Side-chain swaps in a minibinder against FlgN

The target is the flagellar protein FlgN from Caulobacterales, or possibly one domain of it. Its binding site is a helical surface of small, hydrophobic and charged residues, together with a loop near the end of the chain.

Target sequence: MKRIDAARAGAQKLMRAEAAIDAALRETAELVGLLPSLRLEANLSAVIGQDAVEDLGQTLAHILSARRMIVRAHAGLQTVREQIGCRGVSVGDMDKPGDVPRTGGLRTLNGGRAA

Starting binder, 87 residues: GLSPKEARELKERHVKTAANFMIKLYEKNGDEDYLNFAFSYVEEKLEFPAARRYLKKVAEEAENETVRAIAKKHLDAVEKEMAEAAQ

Modelled complex:
């Protein structure tokens, strides 16, 4: 009983964390896409310099690395669940390979697209 | 204000700018996740005909073979979805 409740709560939090990471990726990508317009229309070229662009690149790098790690953690937790015999606990949300996260809207960030 | 057509064209430029930036990040660090994210982002944000045009251009014109290959994979998926929607 207590292991089932813990596994369910953990799966739910993990799914929320993944959605938050996907949202951060999307917002950062939108900001990067706006940079040329912001420089031209808002006369911000002196404010939005090379350092800011480089920092946004590093931001994307770190968020993508975090996404890769949380996807791997998700798979690892599924393996541990099977090893400790929580097979009756539905963590089926951990078994959505290839699906685009509904809240993120992104298609193919599950790591299974390397082929 | 912008007309609806002008707004769509501006959005398309913003989306492509973000995707091209992520391709450059891939070229600096070799992480294919940038490519998959870039192309998925294009597919999410643009209507299928515009996404198809961008992906086709990248798949045909990019200097980097991996960039071309991954763009082709996403292009094939978009074309499959477009064919299914037309049925």
């Amino acid at each position: 009983m207590k292991r089932i409740d813990a596994a369910r709560a953990g799966a739910q939090k993990l799914m929320r964390a993944e959605a938050a990471i996907d949202a951060a990726l999307r917002e950062t990508a939108e900001l990067v896409g706006l940079l040329p317009s912001l420089r031209l229309e808002a006369n911000l070229s002196a404010v939005i310099g090379q350092d800011a662009v480089e920092d946004l690149g590093q931001t994307l790098a770190h968020i993508l690395s975090a996404r890769r790690m949380i996807v791997r953690a998700h798979a690892g937790l599924q393996t541990v669940r099977e090893q400790i015999g929580c097979r009756g606990v539905s963590v089926g949300d951990m078994d959505k390979p290839g699906d685009v996260p509904r809240t993120g809207g992104l298609r193919t960030l599950n790591g299974g697209r390397a082929a | 204000g912008l007309s609806p057509k002008e707004a769509r064209e501006l959005k398309e430029r913003h989306v492509k700018t973000a995707a091209n930036f992520m391709i450059k990040l891939y070229e600096k660090n070799g992480d294919e996740d940038y490519l998959n994210f870039a192309f998925s982002y294009v597919e999410e944000k643009l209507e299928f005909p515009a996404a198809r045009r961008y992906l086709k251009k990248v798949a045909e014109e990019a200097e980097n073979e991996t960039v071309r290959a991954i763009a082709k994979k996403h292009l094939d998926a978009v074309e499959k979805e477009m064919a299914e929607a037309a049925q």

Nothing here is measured: the structures are computed, and every outcome reflects how a model judges the interface. Each trial makes one or more swaps in the binder and is compared with the baseline, the best design so far.

1. What does H14R do, given that H14 in binder helix 1 rests on target G33, L34 and S37 and hydrogen bonds to S37? Prediction: Binding is essentially unchanged, and the baseline stays. The binder shifts, with arginine keeping G33 and L34 but losing S37, which suggests that the hydrogen bond is dispensable.

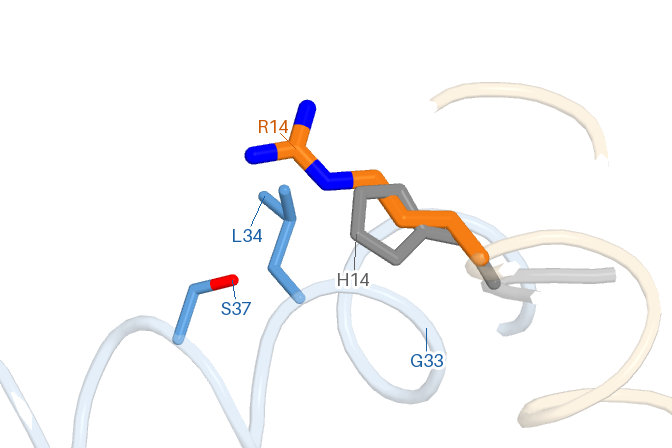
H14R, with the old side chain gray, the new one orange, and target G33, L34 and S37 blue. Each close-up shows one of several predicted models, with close polar atoms joined by dashes; the text goes by what most predictions agree on, which may be fewer bonds.

2. How does T17I + F21H + D31E + F37Y fare? In helix 1, T17 touches target G33 and P36, and F21 touches target V32, V53, G57 and L60. Loop residue D31 pairs with target R68, and F37 in helix 2 covers target L25, A29, L64, L106 and L109. Prediction: There is no clear change, so nothing is kept. I17 and E31 retain their partners, while H21 and Y37 reach less of the target. New packing by binder M22 in the shifted pose may compensate.

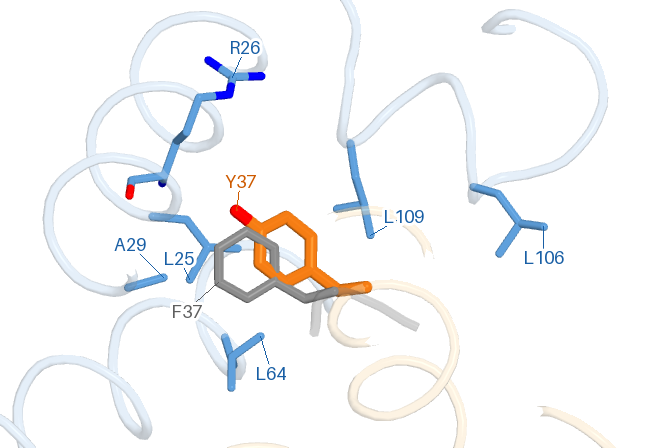
F37Y among target L25, A29, L64, L106 and L109.

3. What follows from F21Y + E81Y, which changes the ring lying on target V32, V53, G57 and L60 and a helix 4 residue with no steady partner? Prediction: The complex is about as stable as before, and the baseline stands. Y21 keeps its packing and hydrogen bonds to the target V53 backbone, while Y81 meets target R102. The cost of taking a hydroxyl out of water may offset the new bond.

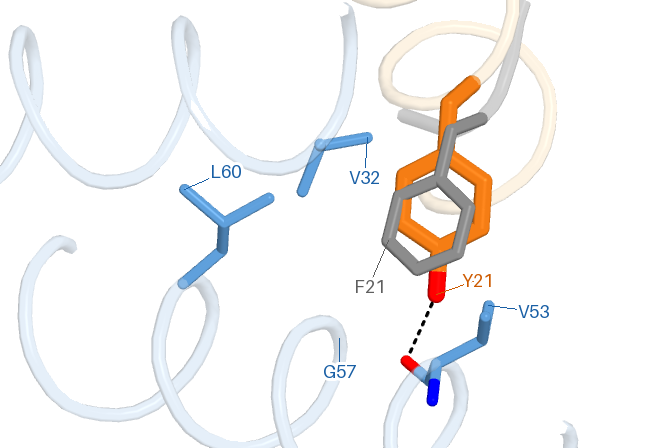
F21Y beside target V32, V53, G57 and L60.

4. What about F37L + E44I + A77G + E81F? F37 covers the target's leucine cluster, E44 leans on target R26, A77 grazes target R107, and E81 has no lasting contact. Prediction: A large loss is expected, and the swaps are dropped. With no reliable placement of the binder, the cause is uncertain, though losing the aromatic ring or putting glycine in a helix could contribute.

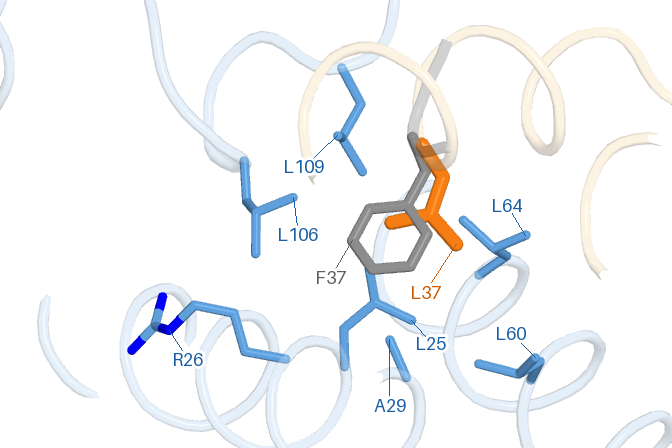
F37L with target L25, A29, L64, L106 and L109.

5. How does helix 1 take L10S + H14W, where L10 brushes target S37 and H14 lies against target G33, L34 and S37? Prediction: The pair weakens binding and is discarded. Tryptophan still covers G33 and L34, but neither new residue holds S37. Since H14R gives up S37 without a penalty, tryptophan's bulk or the missing leucine seems a likelier cause.

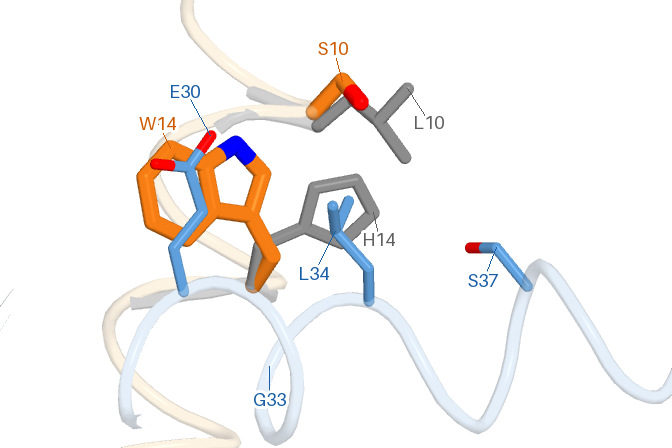
H14W and L10S near target E30, G33, L34 and S37.

6. What comes of H14R + M22I + L25Q + K73A? H14 contacts target G33, L34 and S37, and binder L25 sits on target G57 and L60. M22 only skims target A29 and L60, as K73 does target A115. Prediction: The set stabilizes the complex and becomes the baseline. In a shifted pose, R14 keeps G33 and L34, Q25 keeps G57, I22 stays marginal and A73 has no steady partner. These contacts do not explain the gain, and no single swap can claim it.

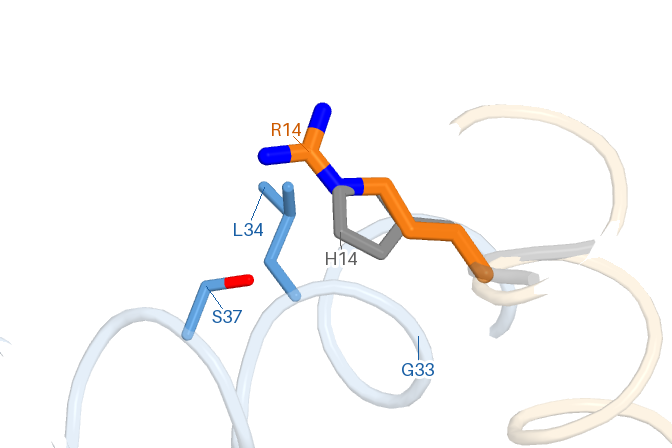
H14R against target G33, L34 and S37.

7. What is the effect of Q25F + E32A + N36L + Y41F, when Q25 touches target G57, Y41 touches target A29, and binder E32 and N36 lack steady partners? Prediction: The result is a loss, so the baseline holds. F25 stays on G57, L36 grazes target L109, and F41 adds target E30. Binder K28 and K45 even gain salt bridges, leaving the loss unexplained by contacts.

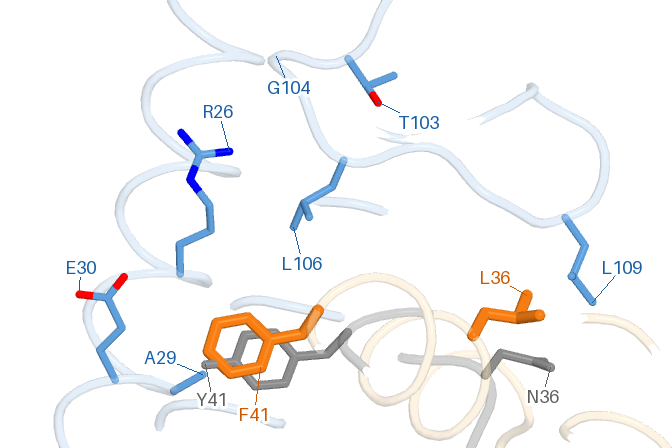
Y41F and N36L with target A29, E30, L106 and L109.

8. What happens with T17V + Y34N? T17 lies on target G33 and P36, while Y34 in helix 2 spans target L60, A61 and L64 and hydrogen bonds to the A61 backbone. Prediction: Binding strengthens, and both swaps are carried forward. V17 keeps the same partners, N34 retains only L64, and a shift brings binder K28 to target E54 and binder H74 to target T108. Valine may suit the nonpolar glycine and proline surface better than threonine, but neither swap is tested alone.

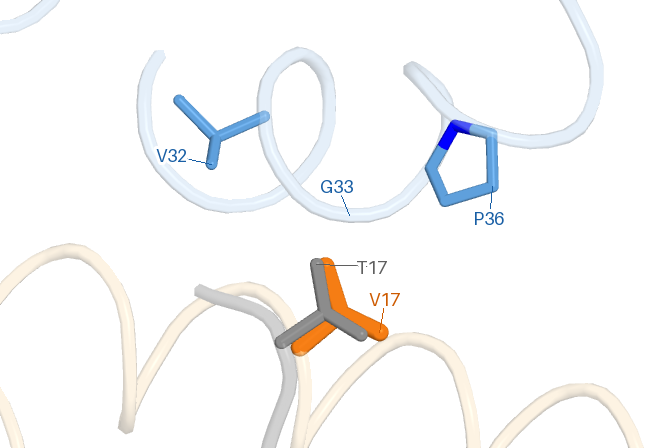
T17V beside target V32, G33 and P36.

9. Where does V17N + F21M lead, with V17 on target G33 and P36, and F21 on target V32, V53, L56, G57 and L60? Prediction: It strongly destabilizes the complex and is not kept. N17 loses P36, and M21 holds only V32 and G57. A polar amide and a flexible chain probably cover this hydrophobic surface less well than valine and a flat ring.

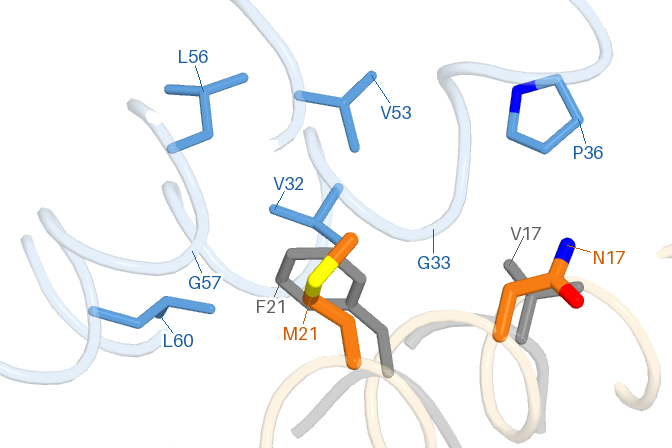
F21M and V17N with target V32, G33, P36, V53, G57 and L60.

10. How does A18V + F21M + D31W + F37L compare? A18 sits against target A29, F21 covers the patch around target V32, D31 pairs with target R68, and F37 meets target L25, A29, L106 and L109. Prediction: Binding is far weaker, and the baseline remains. No dependable pose emerges. Removing both phenylalanines and a salt bridge is a plausible cause, though their shares cannot be separated.

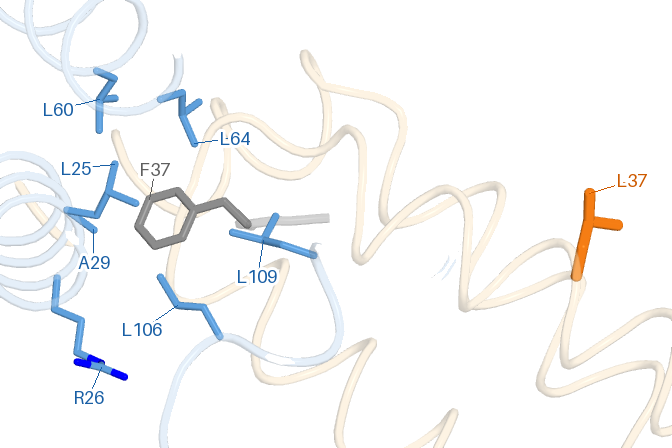
F37L overlaid on the baseline pose, near target L25, A29, L106 and L109.

11. What does R14A + E27R + E32P + H74Y bring? R14 rests on target G33 and L34, H74 rests on target T108, and neither glutamate has a steady partner. Prediction: It brings a loss and is set aside. A14 gives up L34 while its backbone bonds to target S37, and Y74 moves to target G105. The shift also takes V17 off target P36 and F21 off target V53, so looser helix 1 packing may be responsible.

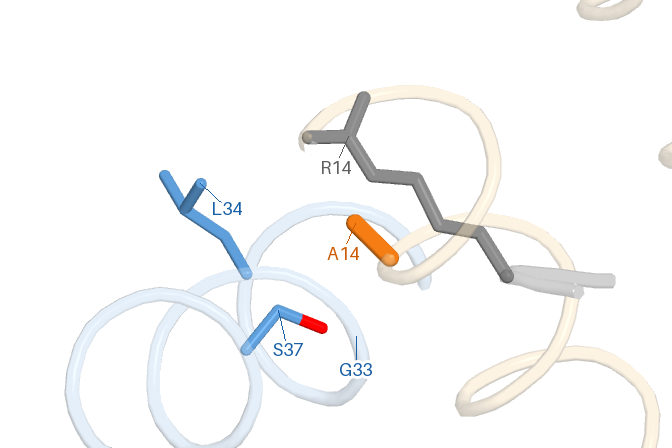
R14A next to target G33, L34 and S37.

12. How does the complex respond to R14Q + F37M + F48L + E81R? R14 touches target G33 and L34, and F37 the leucine cluster, while F48 and E81 just reach target T103 and R107, respectively. Prediction: It is greatly destabilized, so nothing carries over. The binder cannot be placed with confidence. As in trials 4 and 10, losing the ring at position 37 is a suspect.

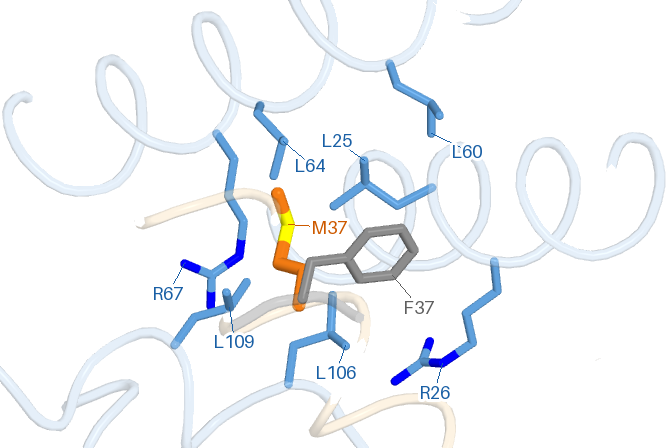
F37M superimposed on the baseline pose, with target L25, L64, L106 and L109.

13. What does E44F do alone, replacing a helix 2 glutamate that lies against target R26 and forms a salt bridge with it? Prediction: It weakens binding, and E44 stays. Phenylalanine still touches R26 but cannot pair with its charge, and binder H74 loses target T108. The negative charge therefore seems to supply something that packing does not.

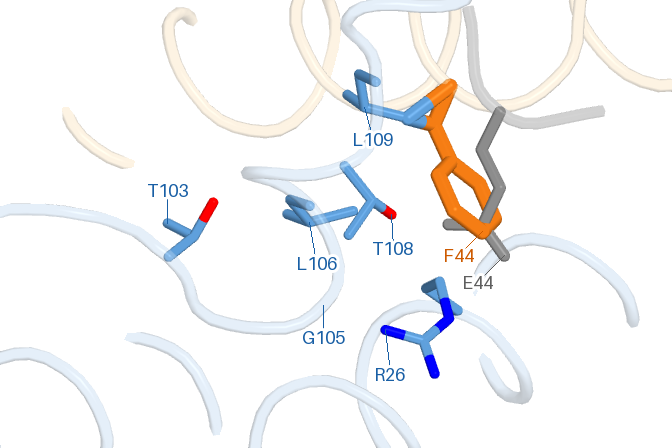
E44F with target R26, L106 and T108.

14. What results from D31N + F37L, where D31 pairs with target R68 and F37 contacts target L25, A29, L106 and L109? Prediction: The loss is large, and both swaps are dropped. There is no trustworthy pose to inspect. Asparagine lacks the charge for a salt bridge, and leucine may be too small to span the cluster.

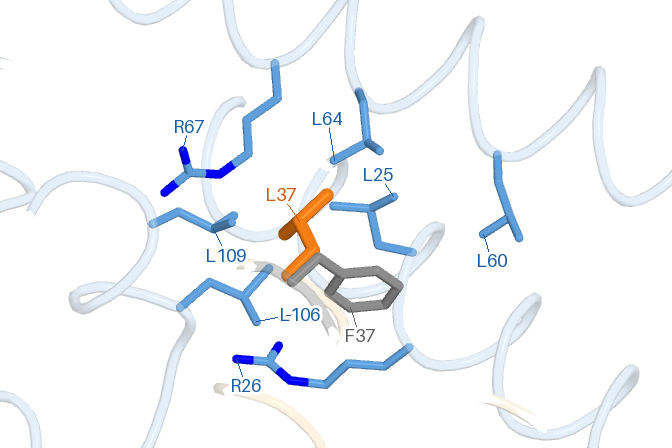
F37L placed on the baseline pose, beside target L25, L64, L106 and L109.

15. What if A18W + F21T moves the large ring one turn along helix 1? A18 faces target A29, and F21 lies across target V32, V53, L56, G57 and L60. Prediction: Binding weakens sharply, leaving the baseline in place. The arrangement of the complex is uncertain, but tryptophan probably crowds the close approach to A29 while threonine leaves the hydrophobic patch uncovered.

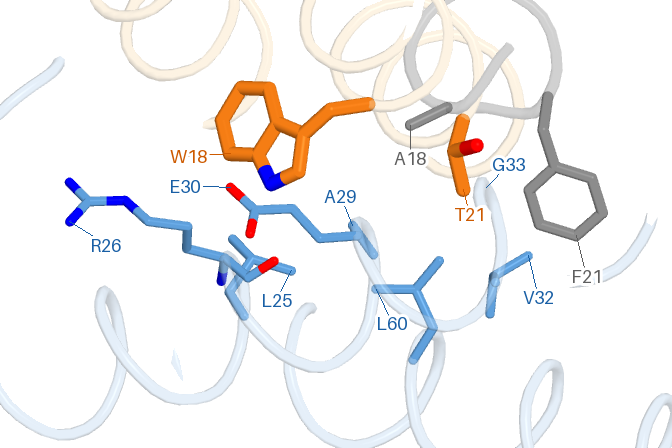
F21T and A18W near target A29, V32, G33 and L60.

16. How does N36H + F37M turn out, given that N36 only brushes target T108 and L109 while F37 sits in the leucine cluster? Prediction: The pair severely destabilizes the complex and is discarded. No convincing pose forms. Because N36 is peripheral, F37M is the likelier cause, in keeping with every other trial that removes the aromatic ring here.

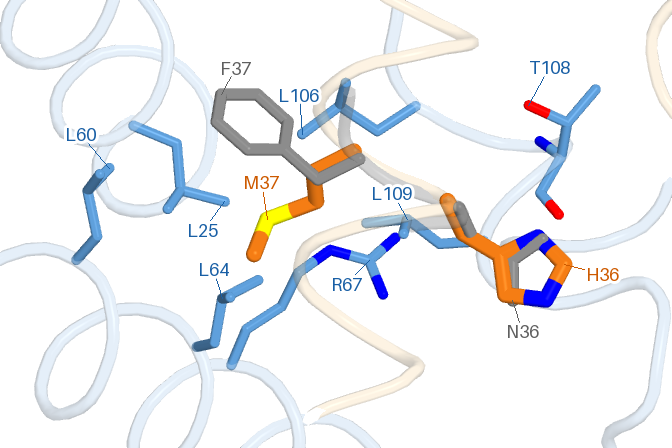
F37M and N36H laid over the baseline pose, with target L25, L106, T108 and L109.

17. What changes with N34H, at a helix 2 position where asparagine touches only target L64? Prediction: This is a gain, and it becomes the baseline. Histidine reaches target A61 as well as L64, while the pose shifts and binder K28 and H74 lose their contacts. A compact polar ring may cover this surface better than the shorter amide.

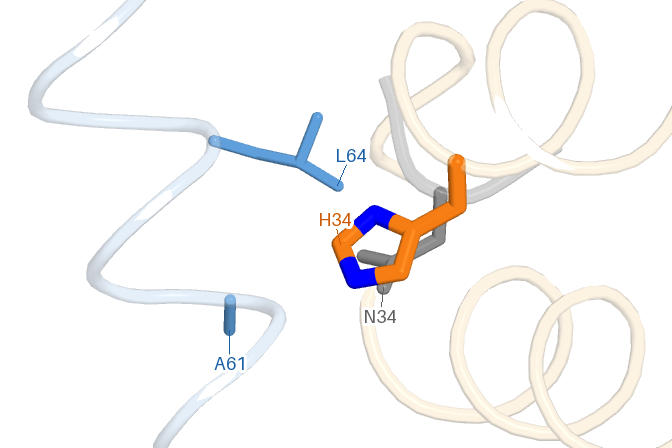
N34H beside target A61 and L64.

18. What does Y41F do by itself, when Y41 rests on target A29 and hydrogen bonds to the backbone of target E30? Prediction: Binding is about the same, so Y41 remains. F41 loses the hydrogen bond but touches A29 and E30. Binder K45 gains a salt bridge to target E30 as binder E81 loses one to target R107, and these changes may balance. The loss in trial 7 thus probably involves its other swaps.

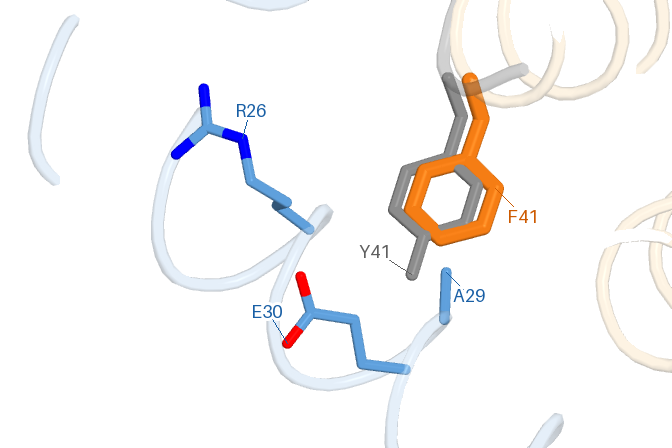
Y41F with target R26, A29 and E30.

19. How does S40V fare, replacing a helix 2 serine in slight contact with target G105, L106 and R107? Prediction: The effect is neutral, and the swap is not kept. Valine settles on L106, but the binder shifts and its E81 loses the salt bridge to R107, perhaps cancelling any benefit.

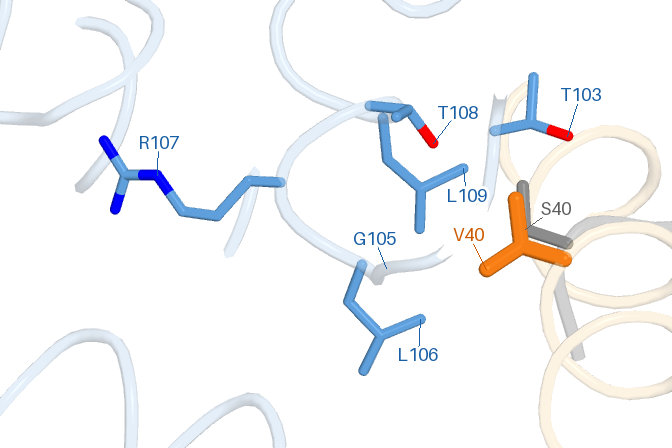
S40V near target G105, L106 and R107.

The best design is the one from trial 17. It carries H14R + T17V + M22I + L25Q + Y34H + K73A and shows a large predicted gain over the start.

Final binder: GLSPKEARELKERRVKVAANFIIKQYEKNGDEDHLNFAFSYVEEKLEFPAARRYLKKVAEEAENETVRAIAKAHLDAVEKEMAEAAQ

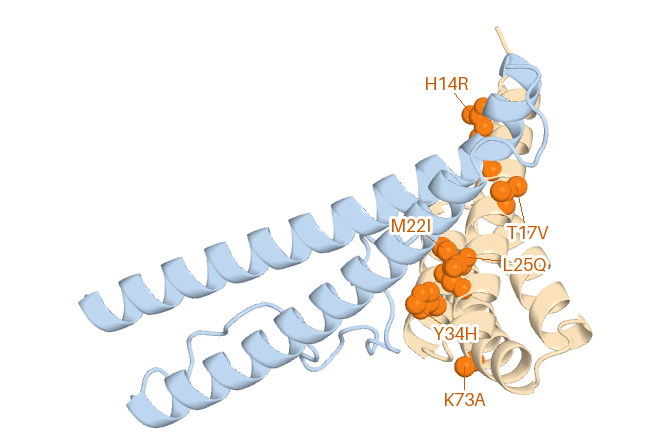
The final complex, with the target pale blue, the binder pale orange, and side chains that differ from the start as orange spheres.

Against this target, the predictions favor aromatic anchors at binder positions 21 and 37. F21 covers target V32, V53, G57 and L60, and F37 covers target L25, A29, L64 and L106. Tyrosine appears tolerated at either position. Every variant with a nonaromatic residue at one of them shows a large predicted loss, although each also carries other swaps.

Around the anchors, the favored design has compact side chains: V17 on target G33 and P36, A18 against target A29, and H34 on target A61 and L64, where histidine outperforms asparagine. Polar Q25 sits on target G57. Binder position 14 accepts histidine or arginine, 40 serine or valine, and 41 tyrosine or phenylalanine.

At the edges, the models favor acidic residues facing the target's arginines. Binder D31 and D33 pair with R68, E44 with R26, and E43 and E81 with R107 and R113, though only E44 is tested alone. The predictions argue against removing either anchor ring or the charge at position 44 and, less certainly, against bulk at 18, asparagine at 17, and tryptophan or alanine at 14.